# Fitting a helical minibinder to an archaeal RNA polymerase

A greasy surface edged with charges poses two problems for a binder: its nonpolar side chains must match the shape of the surface, and its polar ones must find partners or stay in water. The site here was of that kind, on a chain from the DNA-directed RNA polymerase of *Methanococcus maripaludis*, possibly a single domain.

Target sequence: MGDGKCGKHEYSNINQQKVDLMIKELNEHGISVSGNNPWTIDPKQYGIKLQATWDQGSSKLYIIVTDKSFLVPCSKIWEKIDPLMKHIEGLSENEMK

Starting 63-residue minibinder: SKETKNEKIRKIVRKIIDEADKIIEEAKKKSSSGGDDDDDTDIIIIDATILKIAAIALLAILS

Predicted structure:
């Protein structure tokens, strides 16, 4: 797995339960999540595709941008993804209900 | 008793998803009506879509 078009961002404390919940809910909202680690995340909209790779041993999730419109700078993509993923890192099993 | 921190965040995140959906739908209507492939409209849709993806991921864990 390379660094894609925008580099690779890493998120910690991502266990199996978080991975399973995110994949399920994304698909239910019409965001195609396909593959089997790594996953391709395709919202079926113009100009964005992501890939997620999960390392179970370290509980780290890596996200890269595999496709993007030239109109959207990388910083705009990460400014939306990073804060919410950082919150997800901080949720314990008790808080996930 | 008082609403927990996570309950407040879940409500905010649900509102973010709803607002992103409205933004995408309105941008698509404008593009369809105008017949133009407007770069500003494309940027708006892509931005809202990325935000929606992240918000859905967080909502999944808080729900």
């Amino acid at each position: 797995m390379g660094d894609g078009k925008c580099g690779k961002h890493e998120y910690s404390n991502i266990n199996q339960q978080k991975v399973d919940l995110m994949i399920k809910e994304l698909n239910e909202h019409g965001i195609s999540v396909s593959g089997n680690n790594p996953w391709t995340i395709d919202p079926k909209q113009y100009g964005i595709k992501l890939q997620a790779t999960w390392d179970q041993g370290s509980s780290k999730l890596y996200i890269i941008v595999t496709d993007k419109s030239f109109l959207v700078p990388c910083s705009k993509i990460w400014e939306k993804i990073d804060p919410l993923m950082k919150h997800i890192e901080g949720l314990s099993e008790n808080e996930m209900k | 008793s008082k609403e927990t921190k996570n309950e407040k965040i879940r409500k905010i995140v649900r509102k973010i998803i709803d607002e992103a959906d409205k933004i995408i739908e309105e941008a698509k209507k404008k593009s369809s009506s105008g017949g133009d492939d407007d770069d500003d409209t494309d940027i708006i849709i892509i931005d809202a879509t990325i935000l929606k993806i992240a918000a859905i991921a967080l909502l999944a864990i808080l729900s």

The binder made most of its contacts through its second helix, which lay against target residues ranging from nonpolar M22, I48 and L84 to charged E25 and K80. All structures and outcomes were computed, and none was confirmed by experiment. Each mutant was made from the best design so far and compared with it.

## L51I and I56R

Binder L51 rested against target K80, and I56 against target E25, L26 and H29. The mutant came out far behind in the prediction. It could not be placed reliably, leaving no new contacts to inspect. Arginine might have paired with E25, but its charge may have been costly beside L26.

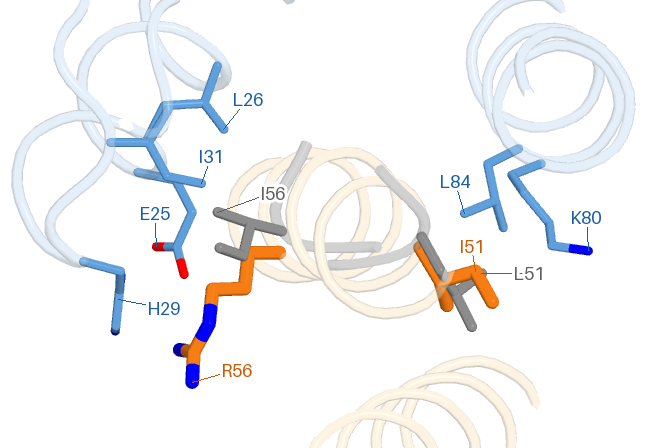
Binder L51I and I56R near target E25, L26, H29 and K80, with old side chains gray, new ones orange and target residues blue. Dashes in these pictures mark polar contacts in a single prediction; the text goes by what most predictions agree on, which may be fewer bonds.

## I43F and I56Y

Aromatic rings replaced binder I43, which touched target L71, and I56, beside target E25, L26 and H29. The pair was predicted to impair binding severely, and no dependable complex emerged. Either ring may have been too bulky for a space that held isoleucine.

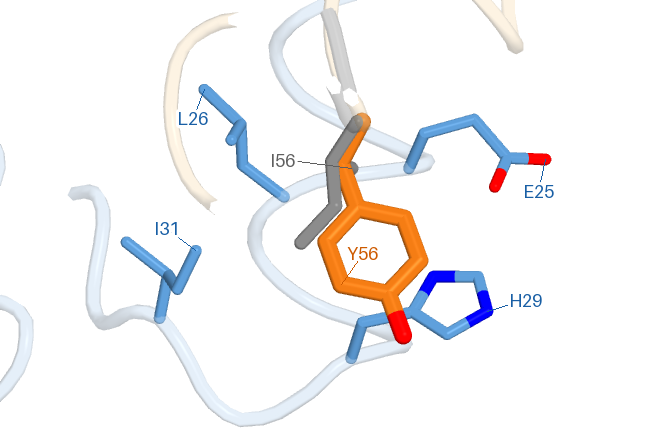
Binder I56Y beside target E25, L26, H29 and I31.

## R14I and I61V

Binder R14, in the first helix, had no lasting target contact, whereas I61 sat among target K18, L21, M22, I88, L91 and M96. This mutant came out ahead in the prediction, and both changes were carried forward. V61 kept those neighbors except L21 and M22, I14 found no steady partner, and binder N6 gained a hydrogen bond to target E95. The shorter valine may have let the helix settle more comfortably, but neither change was tested alone.

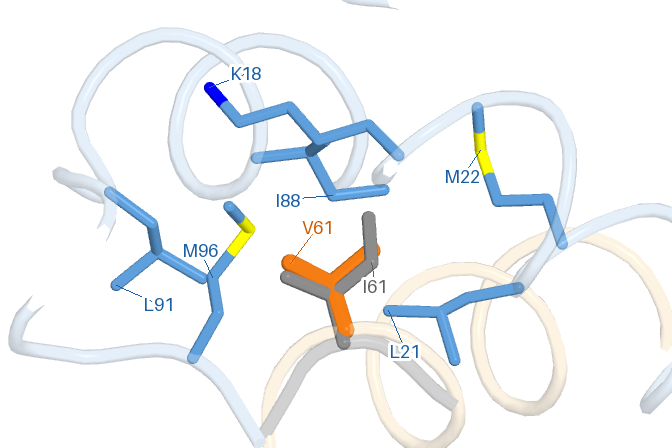
Binder I61V among target K18, L21, M22, I88, L91 and M96.

## D47E and V61A

Binder D47 formed a salt bridge with target K80, while V61 touched target K18, I88, L91 and M96. The result was expected to be a much weaker binder. E47 only grazed target K76 and K80, A61 retained just I88, and the new hydrogen bond from binder N6 disappeared. Keeping the charge did not keep the salt bridge, probably because glutamate is longer, and alanine seemed too small to replace valine.

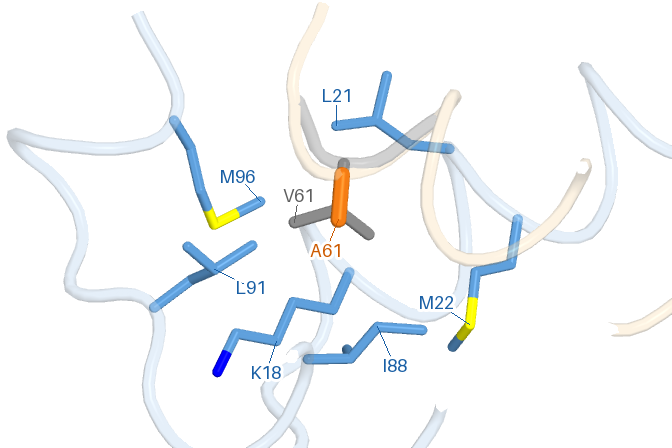
Binder V61A facing target K18, I88, L91 and M96.

## I53V and A55L

Binder I53 lay against target I31 and P43, and A55 brushed target L84. Together the changes were predicted to be very damaging, and the binding arrangement became uncertain. Valine may have left a gap, or leucine may have crowded L84.

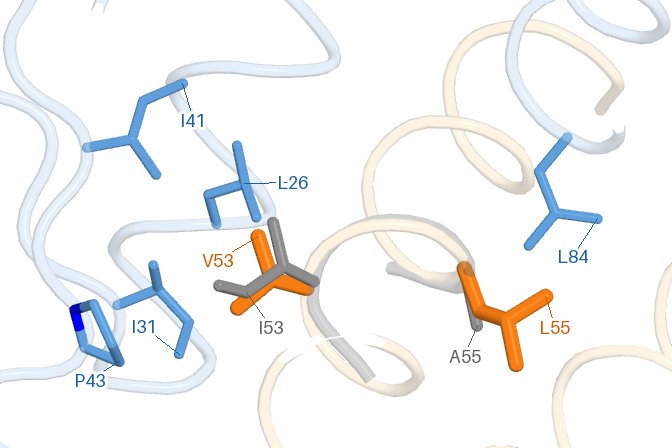
Binder I53V and A55L overlaid on the earlier pose, near target I31, P43 and L84.

## I43E and I50W

Binder I43 contacted target L71, and I50 nestled among target I48, I77, K80 and I81. The prediction put this mutant far behind and gave it no clear placement. Tryptophan probably overfilled the space among the target's isoleucines, although a charge next to L71 could also have hurt.

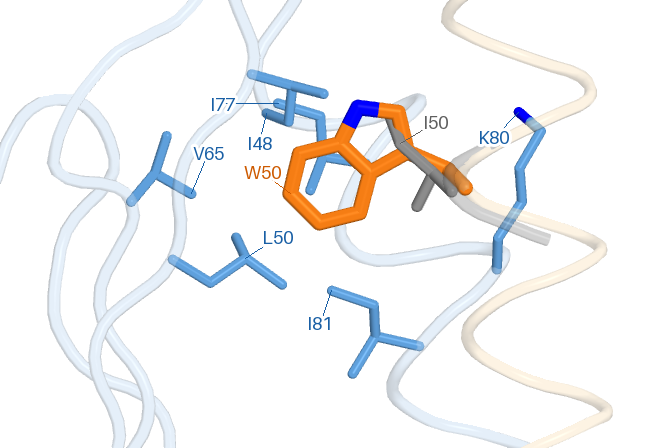
Binder I50W superimposed on the earlier pose, among target I48, I77, K80 and I81.

## I45M and L59F

Binder I45 leaned on target Y46, while L59 only just reached target E25 and H29. These changes were predicted to be harmless but brought no clear gain, so they were not kept. M45 maintained the Y46 contact, F59 met E25 and H29 more fully, and binder I9 picked up target H87. Both positions seemingly had room for another nonpolar shape, yet added contact did not mean better predicted binding.

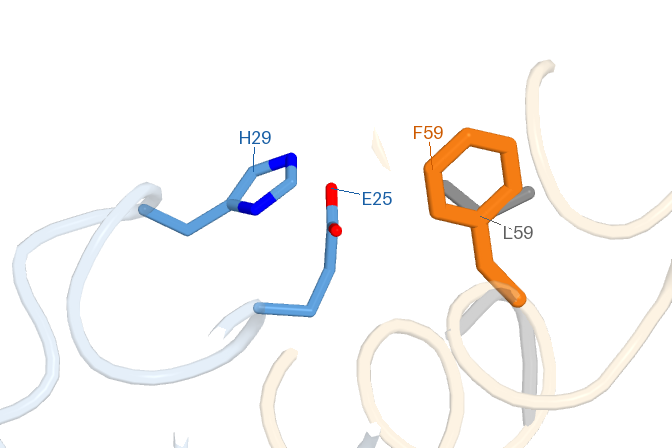
Binder L59F alongside target E25 and H29.

## I43V and I46R

Binder I43 and I46 faced target loops, the former at L71 and the latter at Y46 and V72. A far weaker binder was expected from this pair, and its position on the target was unresolved. Arginine likely paid a penalty for shedding water among those side chains, while valine may have reached L71 less well.

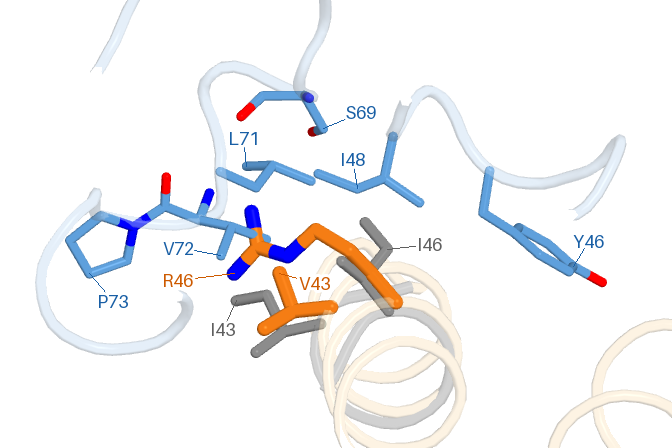
Binder I43V and I46R set on the earlier pose, near target Y46, L71 and V72.

## A54M and L62E

Both binder residues touched target leucines, A54 at L84 and L62 at L91. The substitutions were predicted to be highly harmful, with no trustworthy bound structure. Methionine may not have fitted where a single methyl group already reached the target, and glutamate would have been a poor partner for L91.

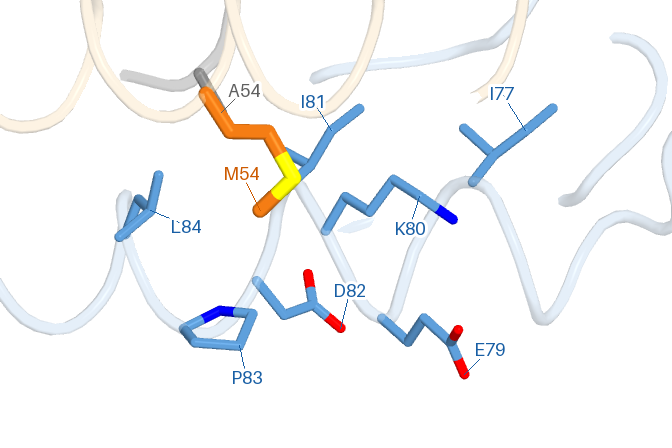
Binder A54M overlaid on the earlier pose, beside target K80, I81 and L84.

## D42L and I45P

Binder D42 skimmed target L71, and I45 contacted target Y46. In the prediction the mutant fell far behind and lacked a reliable orientation. Proline cannot donate a backbone hydrogen bond, so it plausibly distorted the second helix. Any effect of the leucine could not be separated from that.

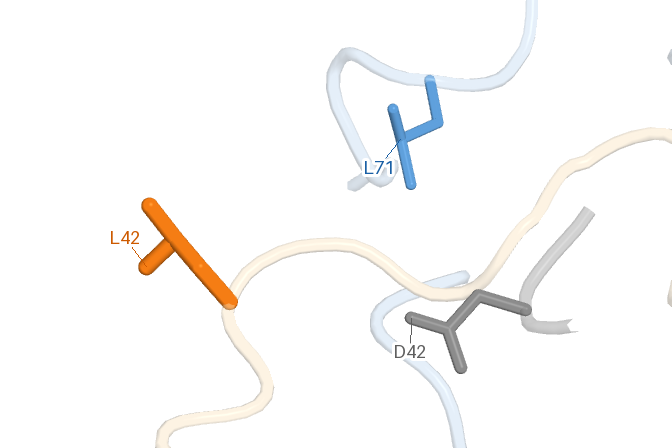
Binder D42L placed on the earlier pose, next to target L71.

## L51H and A60E

In the best design so far, L51 made only glancing contact with target K80 and L84, while A60 sat against target L21 and E25. Changing both was predicted to impair binding greatly. The new contacts could not be established, but glutamate could have been both cramped against the target helix and repelled by E25.

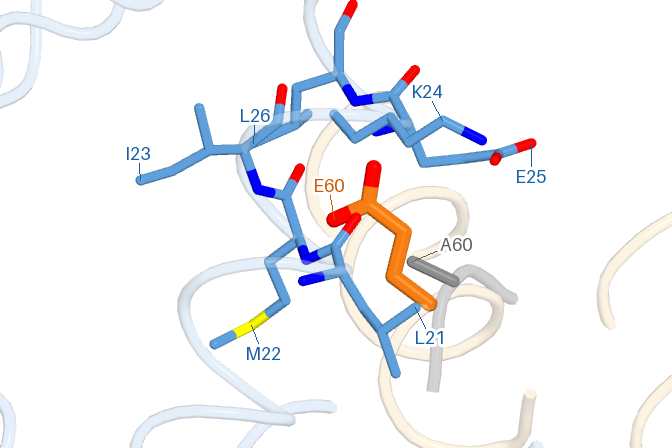
Binder A60E superimposed on the earlier pose, near target L21, M22 and E25.

## V61A and L62A

Alanines replaced binder V61, which met target K18, I88, L91 and M96, and L62, which shared L91. This mutant was expected to bind much more weakly, and no convincing complex was found. Trimming both probably removed too much nonpolar surface from the end of the helix, in keeping with the earlier mutant containing V61A.

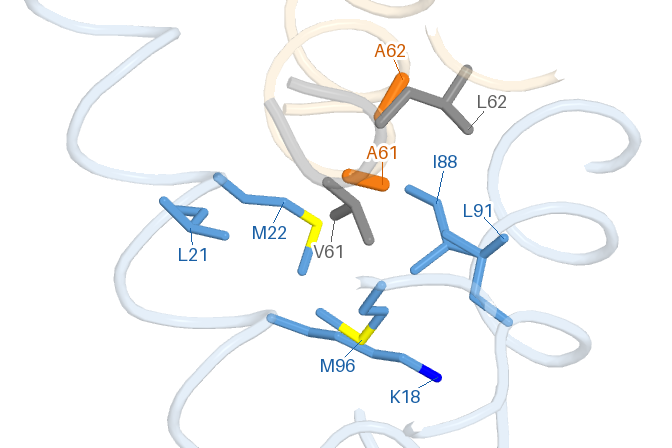
Binder V61A and L62A near target K18, I88, L91 and M96.

## A54I and I56A

This mutant enlarged binder A54, against target L84, and shrank I56, against target E25, L26 and H29. The exchange was predicted to be severely damaging and left the binder's placement in doubt. Although overall composition was unchanged, it may have created a clash at one position and a cavity at the other.

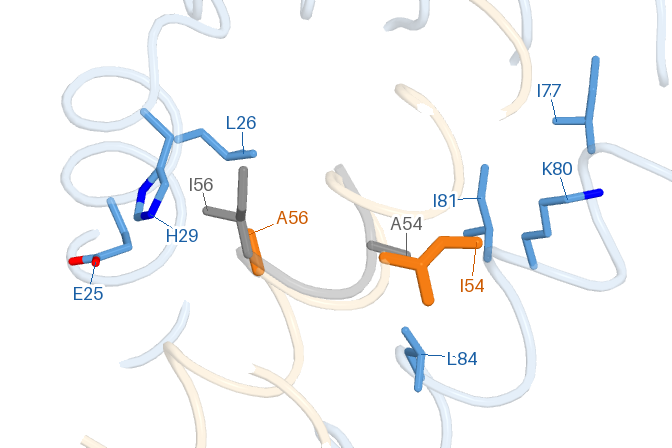
Binder A54I and I56A set on the earlier pose, with target E25, L26, H29 and L84.

## D47V and V61Y

Binder D47 supplied the salt bridge to target K80, and V61 lay among target K18, I88, L91 and M96. Their replacements came out far behind in the prediction, without a credible bound arrangement. Valine could not form a salt bridge, and tyrosine was perhaps too large for a site that had accommodated isoleucine and valine.

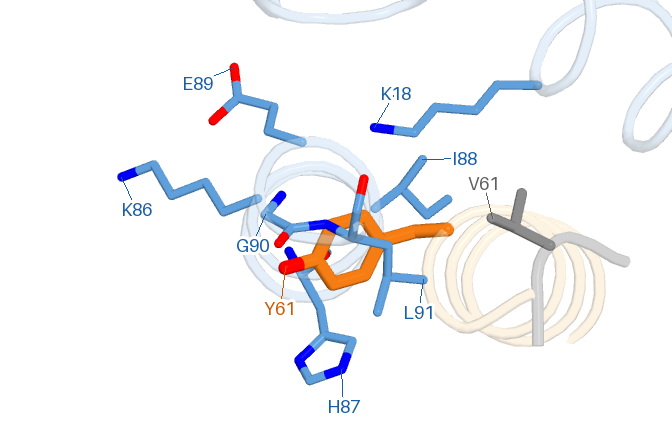
Binder V61Y overlaid on the earlier pose, near target K18, H87, I88 and L91.

## A54G and A55I

Binder A54 pressed against target L84, which its neighbor A55 touched lightly. The combination was predicted to be very harmful. The roles reversed, with I55 contacting L84 and G54 scarcely reaching it, while binder I50 lost target I48. Flexible glycine may have loosened the helix, or the added bulk next door may have shifted it.

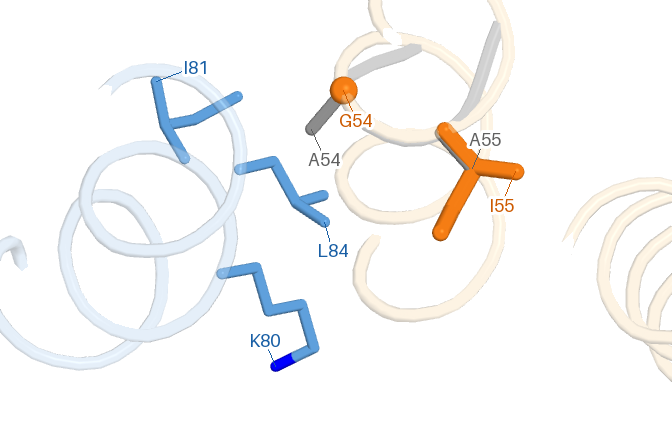
Binder A54G and A55I beside target K80, I81 and L84.

## I45E and I53A

Binder I45 adjoined target Y46, and I53 covered target I31 and P43. The mutant was expected to be a far weaker binder, and its interface could not be defined. As with valine earlier, shortening position 53 may have left nonpolar space unfilled, though the new charge at 45 could have contributed.

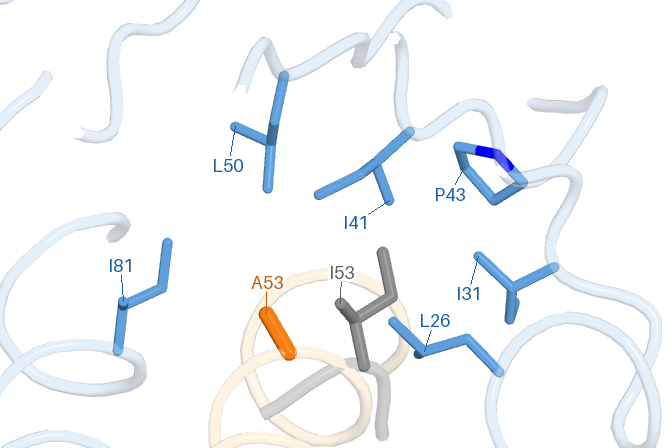
Binder I53A placed on the earlier pose, among target I31, I41, P43 and L50.

## T4E and A57M

Binder T4, in the first helix, had no consistent target partner, and A57 touched target M22. The changes were predicted to improve binding, and both were kept. M57 retained M22 and also reached target L26 and M85, whereas E4 made no lasting contact. Elsewhere, binder I45 gained target Q45, and binder I46 gained target G47 and I48. Flexible methionine probably filled vacant nonpolar space, although a contribution from T4E could not be excluded.

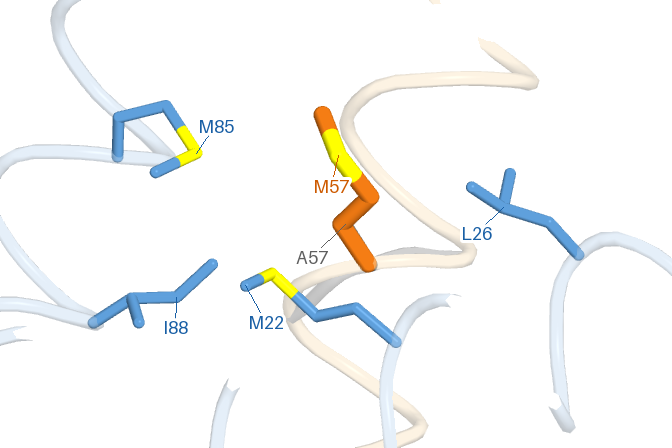
Binder A57M among target M22, L26, M85 and I88.

## The design with T4E, R14I, A57M and I61V

The best design overall came out far ahead of the start in the prediction, and its interface was modeled with confidence.

Final sequence: SKEEKNEKIRKIVIKIIDEADKIIEEAKKKSSSGGDDDDDTDIIIIDATILKIAAIMLLAVLS

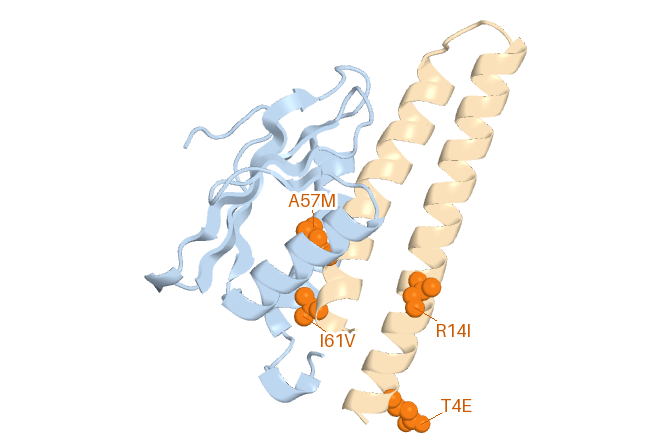
The whole final complex, with the target pale blue, the binder pale orange and side chains that differ from the start as orange spheres.

## What this target wants from a binder

The predictions favored an unbroken helix with nonpolar side chains matched in size to each part of the site. Binder I46, I50 and I53 covered the patch around target I31, I48 and I81. Binder I56 and M57 met target L26, with the long methionine extending to M85, while binder L58, V61 and L62 covered the region around target I88 and L91. At the edges, the favored design held I43 against target L71 and a short acidic side chain, D47, against target K80. Hydrogen bonds joined binder N6 to target E95 and binder D42 to target Y46.

The predictions also favored alanine at binder positions 54 and 60 and a medium, branched side chain at 61, while tolerating other nonpolar residues at 45 and 59. They argued against large rings at 43, 50, 56 or 61, charges on the nonpolar face, shortening I53 or I56, disturbing the salt bridge, and putting proline or glycine into the helix. Because every mutant carried two changes, each of these preferences remained an inference from paired results.